Nanobody design against the Bdellovibrionota ATP synthase epsilon chain

Target sequence: MASAFKLNLFTPKGVVIKDLECNDITIPTVRGEINILPEHTHILTELSTGILTAKTPMGTRHFSVTAGLCRVLKDTVTILSFTSERAEDIDLERAKSAKAKAHDRLSGKETLTDVDLIKFRRKMERAELRLRLANLK

Starting nanobody, numbered sequentially along the chain: QVQLQESGGGLVQAGGSLRLSCAASGSTVRNKLVGWYRQAPGKQREFVAISVGPNIEYAGSVKGRFTISRDNAKNTVYLQMNSLEPEDTAVYYCNVVTDDLQYWGQGTQVTVSA

Predicted complex (target, then binder):
Amino acid sequence: MASAFKLNLFTPKGVVIKDLECNDITIPTVRGEINILPEHTHILTELSTGILTAKTPMGTRHFSVTAGLCRVLKDTVTILSFTSERAEDIDLERAKSAKAKAHDRLSGKETLTDVDLIKFRRKMERAELRLRLANLK
Amino acid sequence: QVQLQESGGGLVQAGGSLRLSCAASGSTVRNKLVGWYRQAPGKQREFVAISVGPNIEYAGSVKGRFTISRDNAKNTVYLQMNSLEPEDTAVYYCNVVTDDLQYWGQGTQVTVSA
């Protein structure tokens, strides 16, 4: 029987998943995508925005993550992320609409302030991430 | 919009203590991801401490010596640094993440002399 470890994923708003039994986890980090297997060592690294993939006995699960931290210690992987969503919770049509709206704001003729530009680029990035996540259902 | 102001840095002898403060405006620190990073001359920025709700993580090199905390009423994040060593010499930056944007202060210099 293959060794397993547990995934915990927390955000400031609460628990996204706790004690999820996994055989394999792929994590987006600032040093690139890393793959965590049962024979892992202690790792502490910053997250990059992207998709965390967890292979479990019941199937593959996908989660978005953003700014935060990944810690691997013994048989536990802990993810602290500002934002995280489960693939099954994404409303695909709302994500498409949000992307289109952000695109229209960024490509319009009106001059945006620096604050508005950053705001709508982040909205675009968030919508794109949700679309990628939804397509993995 | 969000502005962060660090303070509390300075020169201290090895074994001493400092408390860094990071006053935030334009956003509350309540229910946010907050952290401290540092950068020594000629080196990459490195993680020091992060707090997400009740979950706190430290870099191995500072665990047991440094404590991150926040005071929601004062909208301020703290880093208590004890048992300082010359290797802790760096500019320390406060980090707050809100709306998936990272905000940084200008930094406060910490210098630890032997």

All structures here are computed, and every gain, loss or lack of change is an estimate rather than a measurement.

1. The first mutant combines N31D and L33S in CDR1, and the modelled interaction is weaker than that of the starting design, our incumbent. The binder's N31 only grazes target P12 and F82, while L33 rests against target S81 and F82. Serine is too small and polar to replace leucine's hydrophobic surface, which may explain the loss. The mutant has no reliable pose to confirm this.

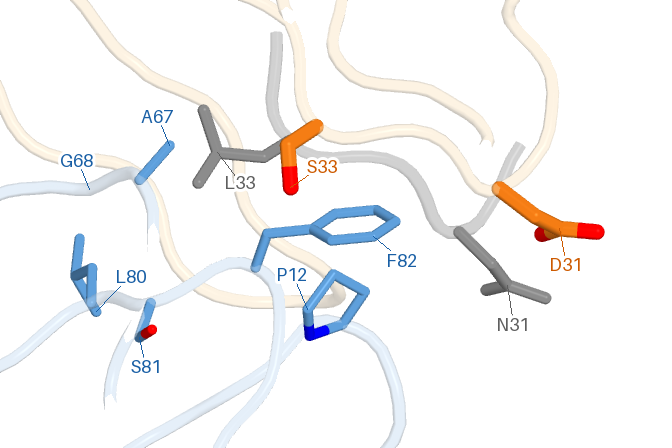
L33S and N31D near target P12, S81 and F82, with old side chains in gray, new ones in orange and target residues in blue. Dashes in these pictures mark polar contacts in a single prediction; the text counts only contacts that most of the models share.

2. K32R in CDR1, with V52L and E57D in CDR2, weakens the modelled interaction. In the incumbent, K32 lies against target F82, V52 against target T11, P12 and L80, and E57 forms a salt bridge with target R71 while touching L69 and L80. The mutant cannot be placed with confidence. Leucine might crowd its site, and the shorter aspartate might struggle to reach R71.

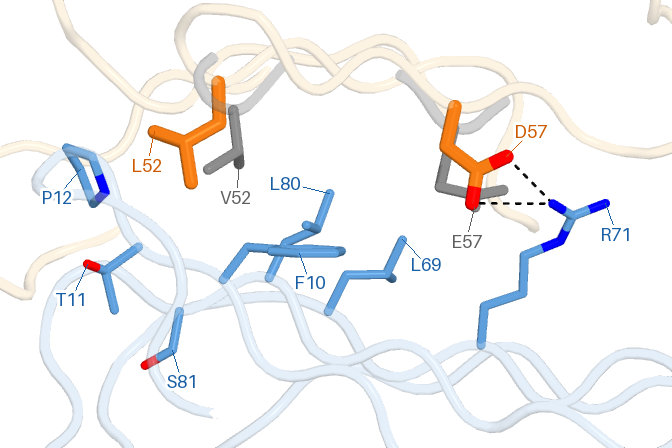
V52L and E57D beside target T11, P12, R71 and L80.

3. With L33P and N55S, the modelled interaction becomes much weaker. Proline removes the leucine that covers target S81 and F82, and also restricts the binder's backbone. Serine shortens the CDR2 residue that meets target F10 and L80. Either could cost packing, but no dependable pose emerges to tell them apart.

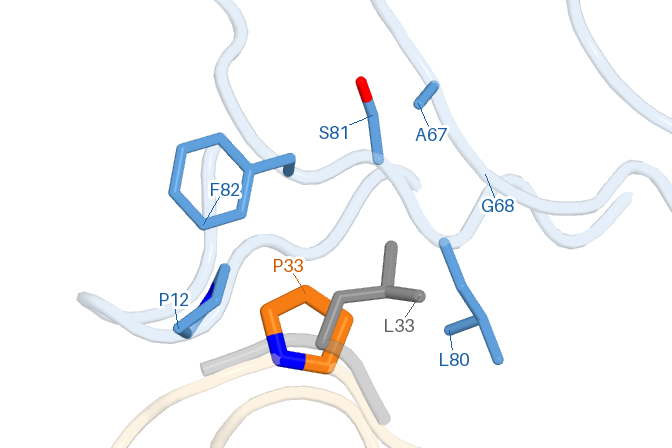
L33P near target L80, S81 and F82.

4. Pairing K32R with Y58E gives a weaker modelled interaction. Arginine keeps the positive charge but brings a broader tip to the position beside target F82. In CDR2, an aromatic residue that scarcely reaches target L44 becomes an acid. The new pose is uncertain, and the old contacts offer no clear explanation.

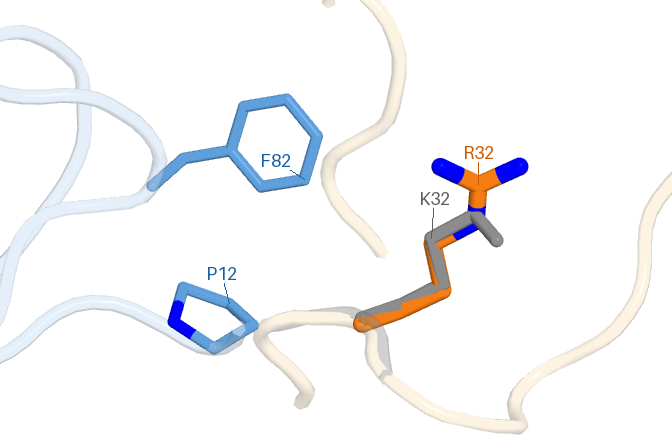
K32R beside target P12 and F82.

5. The next mutant carries N55W and D100S, and its modelled interaction is weaker. The incumbent's D100, in CDR3, hydrogen-bonds to target T66 and T83 and forms a salt bridge with target R126. Serine cannot supply that charge, and tryptophan adds considerable bulk where N55 meets target F10 and L80. Both are plausible costs, though the mutant's placement is unresolved.

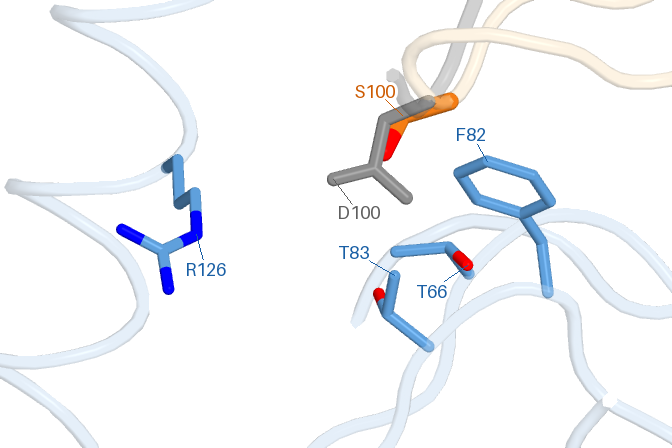
D100S near target T66, T83 and R126.

6. Leucine at the same positions, N55L and D100L, also weakens the modelled interaction. A hydrophobic residue seems a reasonable neighbour for target F10 and L80. At binder position 100, however, leucine can provide neither side-chain hydrogen bonds nor a salt bridge. Without a trustworthy pose, we cannot tell whether one mutation masks a benefit from the other.

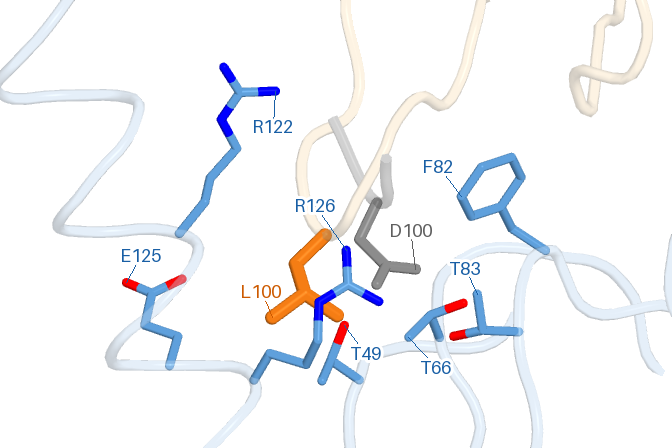
D100L among target T66, T83, R122 and R126.

7. N55M, E57T and D100E together leave the modelled interaction weaker. Methionine puts a long, flexible chain at the position facing target F10, and threonine removes the charge that pairs with target R71. Glutamate preserves the charge at binder position 100 but carries it farther out, possibly upsetting the hydrogen bonds to target T66 and T83. No convincing pose is available to check these ideas.

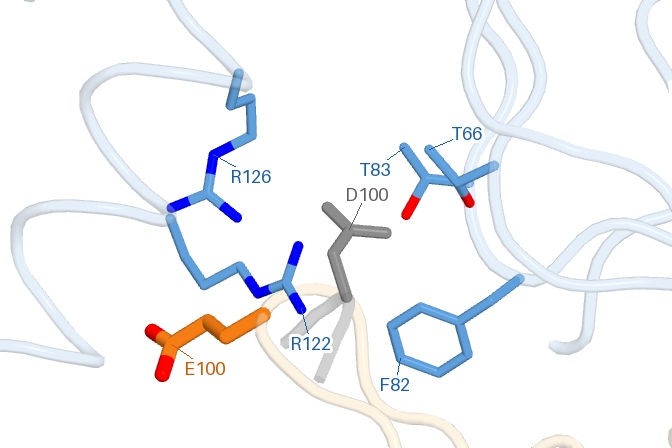
D100E, laid onto the earlier design's pose, near target T66, T83 and R126.

8. For V52I and A59E, both in CDR2, the modelled interaction weakens. Isoleucine enlarges the residue against target T11, P12 and L80, while glutamate puts a charge where alanine just brushes target L44. The pose is again unreliable. Both larger residues tried at position 52 accompany losses, which suggests limited room, although neither is tested alone.

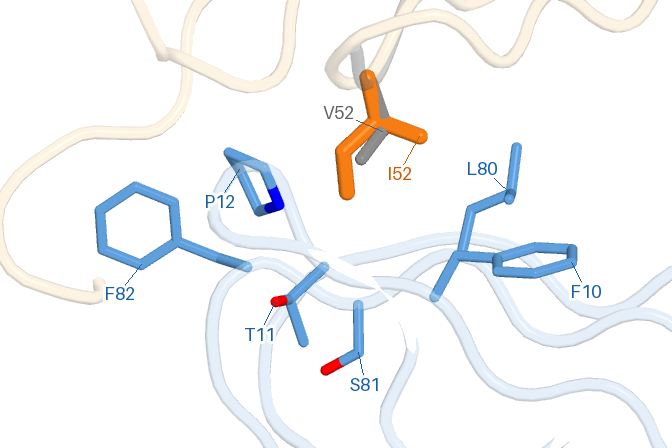
V52I beside target T11, P12 and L80.

9. R30S in CDR1 and V52A in CDR2 make the modelled interaction much stronger, and this mutant becomes the incumbent. Binder position 30 has no persistent target contact before or after. A52 keeps valine's packing against target P12 and L80 but no longer meets T11. A smaller residue may let the loop settle more comfortably, which would fit the leucine and isoleucine results. An indirect effect of R30S remains possible.

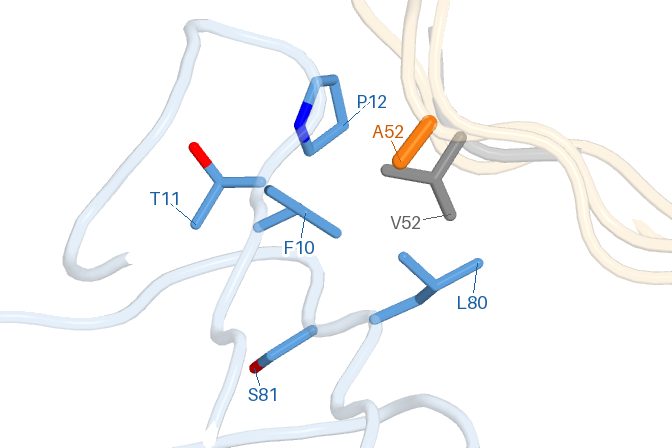
V52A near target T11, P12 and L80.

10. Adding N31D and Q102N strengthens the modelled interaction, and both are carried forward. D31, like the asparagine before it, only skims target P12 and F82. In CDR3, Q102 hardly reaches target A67, whereas the shorter N102 nestles against target E46, G68 and L69 and hydrogen-bonds to the G68 backbone. The pose also shifts. Binder L33 leaves target F82 and gains T11 and L80, framework Y37 picks up target L44, and framework F47 loses target L44 and L69. The contacts point to N102 as the likelier contributor, without isolating it.

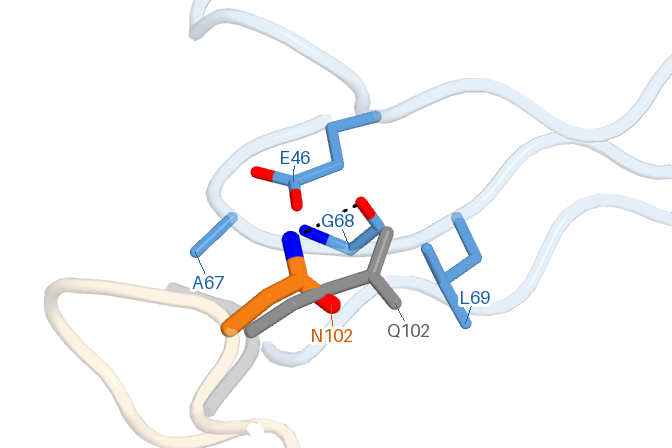
Q102N near target E46, G68 and L69, with the old binder laid onto the new pose.

11. The modelled interaction of the N55R, D100N and N102S mutant is far weaker. R55 gains packing on target F10 and L80 but brings its positive charge close to target K18. The incumbent's D100 now pairs with target R122, and neutral N100 gives up that salt bridge for hydrogen bonds to target T66 and T83. S102 loses the bond to the target's G68 backbone and barely reaches A67. The pose moves, with binder Y37 leaving target L44 and L69 for E46. The new contacts apparently do not make up for those lost.

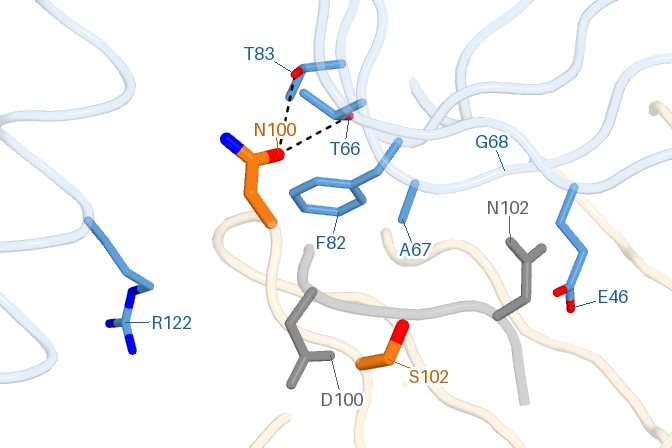
D100N and N102S near target T66, G68, T83 and R122.

12. D31S with D100N produces a much weaker modelled interaction. Binder position 31 remains at the fringe of target P12 and F82. N100 again abandons target R122, this time packing on and hydrogen-bonding to T66. Asparagine is close to aspartate in shape, so the lost salt bridge is the likeliest explanation, though D31S also removes a negative charge.

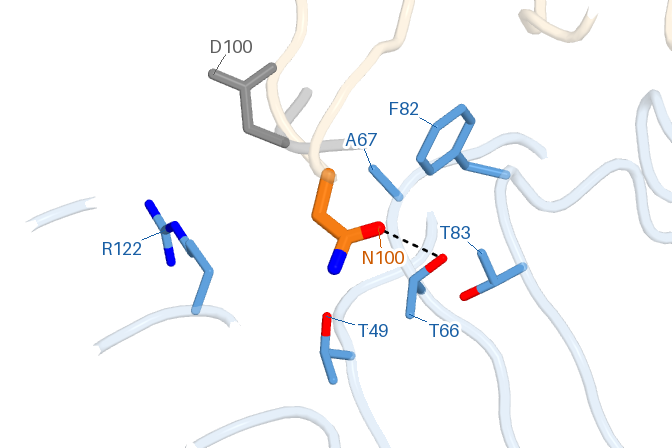
D31S's companion mutation, D100N, near target T66 and R122.

13. Combining G53S, E57Y and L101F greatly weakens the modelled interaction. The backbone hydrogen bond from binder position 53 switches from target P12 to G14. Y57 still lies against target F10 but loses the salt bridge to R71, and F101 makes as little contact with target A67 as leucine does. A salt bridge between binder D99 and target R122 also disappears. Lost charge pairs and a displaced CDR2 backbone could both contribute.

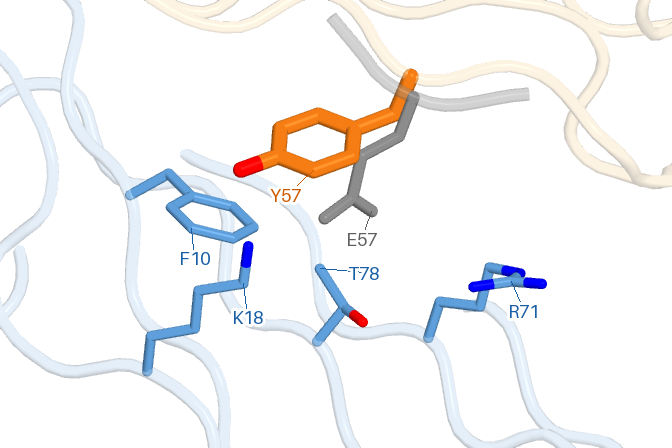
E57Y near target F10 and R71.

14. With V29I, N55V and V97I, the modelled interaction grows stronger, giving a new incumbent. Position 29 in CDR1 has no lasting target contact either way. N55 only grazes target F10 and V15, whereas V55 packs against F10 and G14, and the neighbouring binder P54 also gains G14. In CDR3, I97 keeps valine's contacts with target G68 and F82 and extends to L69 and L80. Modest hydrophobic additions seem to fill the available space, though the credit belongs to the set.

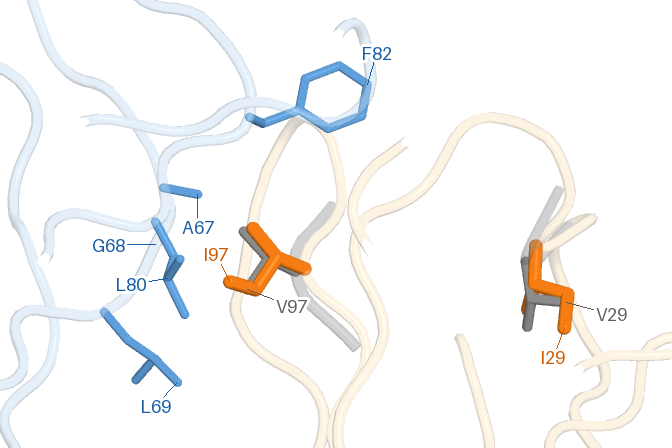
V97I and V29I, with target G68, L69, L80 and F82.

15. K32R and D99L weaken the modelled interaction. Both binder positions, one in CDR1 and one in CDR3, pack against target F82 before and after, so the contacts do not explain the loss. Removing an acid from a loop near target R122 may matter. K32R has also accompanied a loss each time it has appeared, always with other mutations.

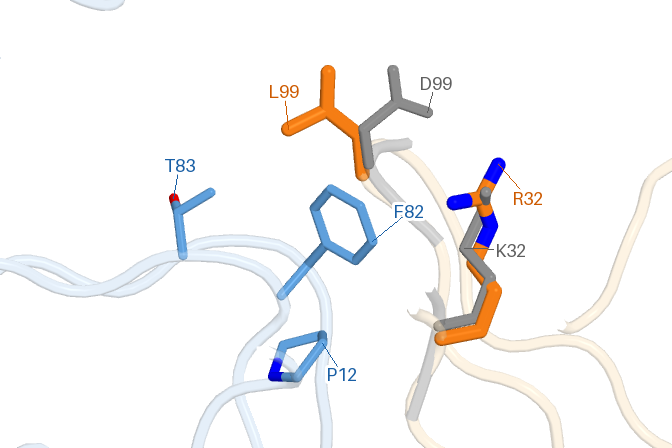
D99L and K32R beside target F82.

16. The modelled interaction is far weaker after L33S, G53F and T98Y. Serine removes the leucine that now spans target T11, P12 and L80. Phenylalanine adds a large ring where the binder's glycine comes close enough to bond backbone to backbone with target P12. Tyrosine enlarges a CDR3 residue at the margin of target A67 and F82. Lost packing and crowding are reasonable guesses, but the mutant has no credible pose.

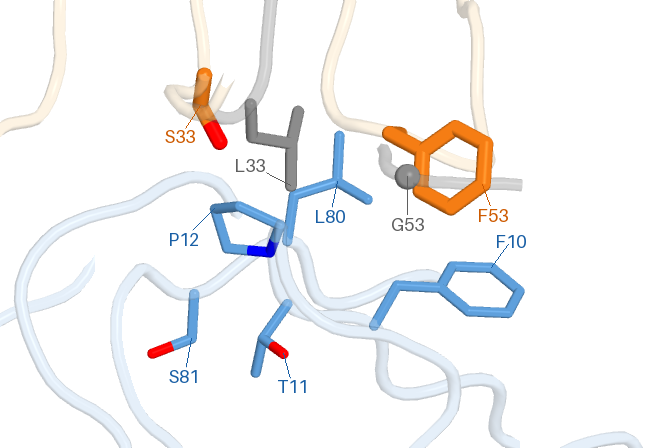
L33S and G53F near target T11, P12 and L80.

17. I97V and N102Q restore two starting residues, and the modelled interaction becomes much weaker. V97 meets target A67 and F82 but loses G68, L69 and L80. Q102 gives up the hydrogen bond to the target's G68 backbone and only brushes E46 and A67. The pose slides toward the earlier arrangement: binder L33 regains target F82, F47 regains target L44 and L69, and Y37 loses both. This supports the importance of I97 and N102 as a pair, probably in holding the pose.

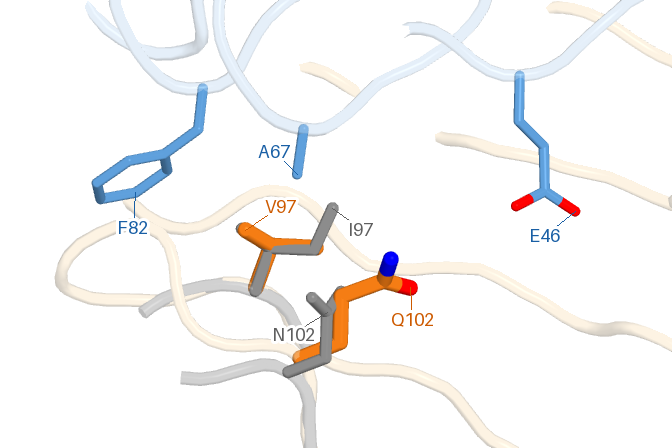
I97V and N102Q near target E46, A67 and F82, with the old binder laid onto the new pose.

18. D31H and I97M give a much weaker modelled interaction. Histidine replaces an acid at the edge of target P12 and F82. Methionine is hydrophobic, but its flexible, unbranched chain may fit target G68, L69, L80 and F82 less snugly than isoleucine does. The pose is too uncertain to settle the cause.

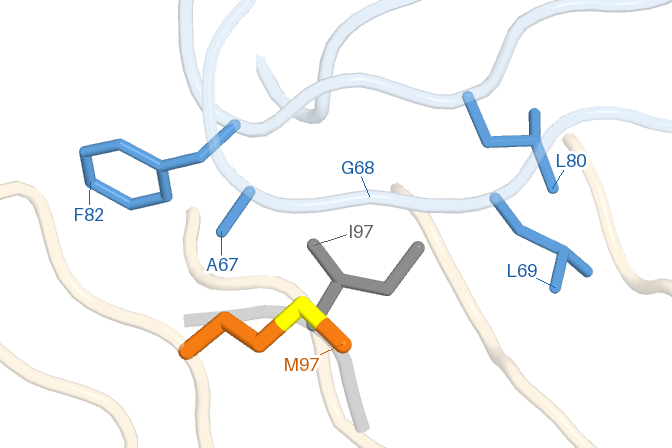
I97M among target G68, L69, L80 and F82.

The best design is mutant 14, which carries V29I, R30S, N31D, V52A, N55V, V97I and Q102N. Its interface is predicted with confidence, and its modelled interaction is much stronger than that of the start.

Final sequence: QVQLQESGGGLVQAGGSLRLSCAASGSTISDKLVGWYRQAPGKQREFVAISAGPVIEYAGSVKGRFTISRDNAKNTVYLQMNSLEPEDTAVYYCNVITDDLNYWGQGTQVTVSA

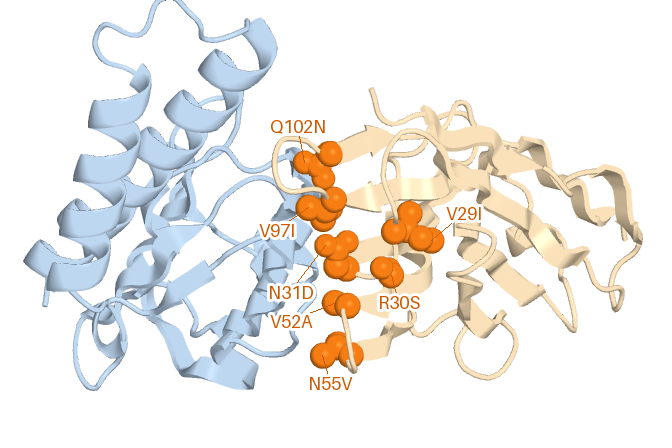
The final complex, with the target in pale blue, the binder in pale orange and side chains that differ from the start as orange spheres.

The predictions favor compact hydrophobic side chains against this target's strands and adjoining loops. Binder I97 covers target G68, L69, L80 and F82, L33 meets T11, P12 and L80, and V55 meets F10 and G14. Around them, binder I50 packs on target L80, and K32 and D99 on F82. The framework takes part too, with Y37 against target L44 and L69 and W104 hydrogen-bonding to target E46.

The favored polar contacts are acids at binder positions 57 and 100, pairing with target R71 and R122, and asparagine at 102, bonding to the target's G68 backbone. Near target P12, the predictions favor small residues: alanine at 52 and glycine at 53, whose backbone bonds to that of P12.

They disfavor bulk at binder positions 52 and 53, serine or proline at 33, loss of either paired acid, and a positive charge at 55 near target K18. Even the conservative swaps to valine or methionine at 97 and glutamine at 102 accompany large predicted losses. Since every mutant combines mutations, these preferences for individual positions remain inferences.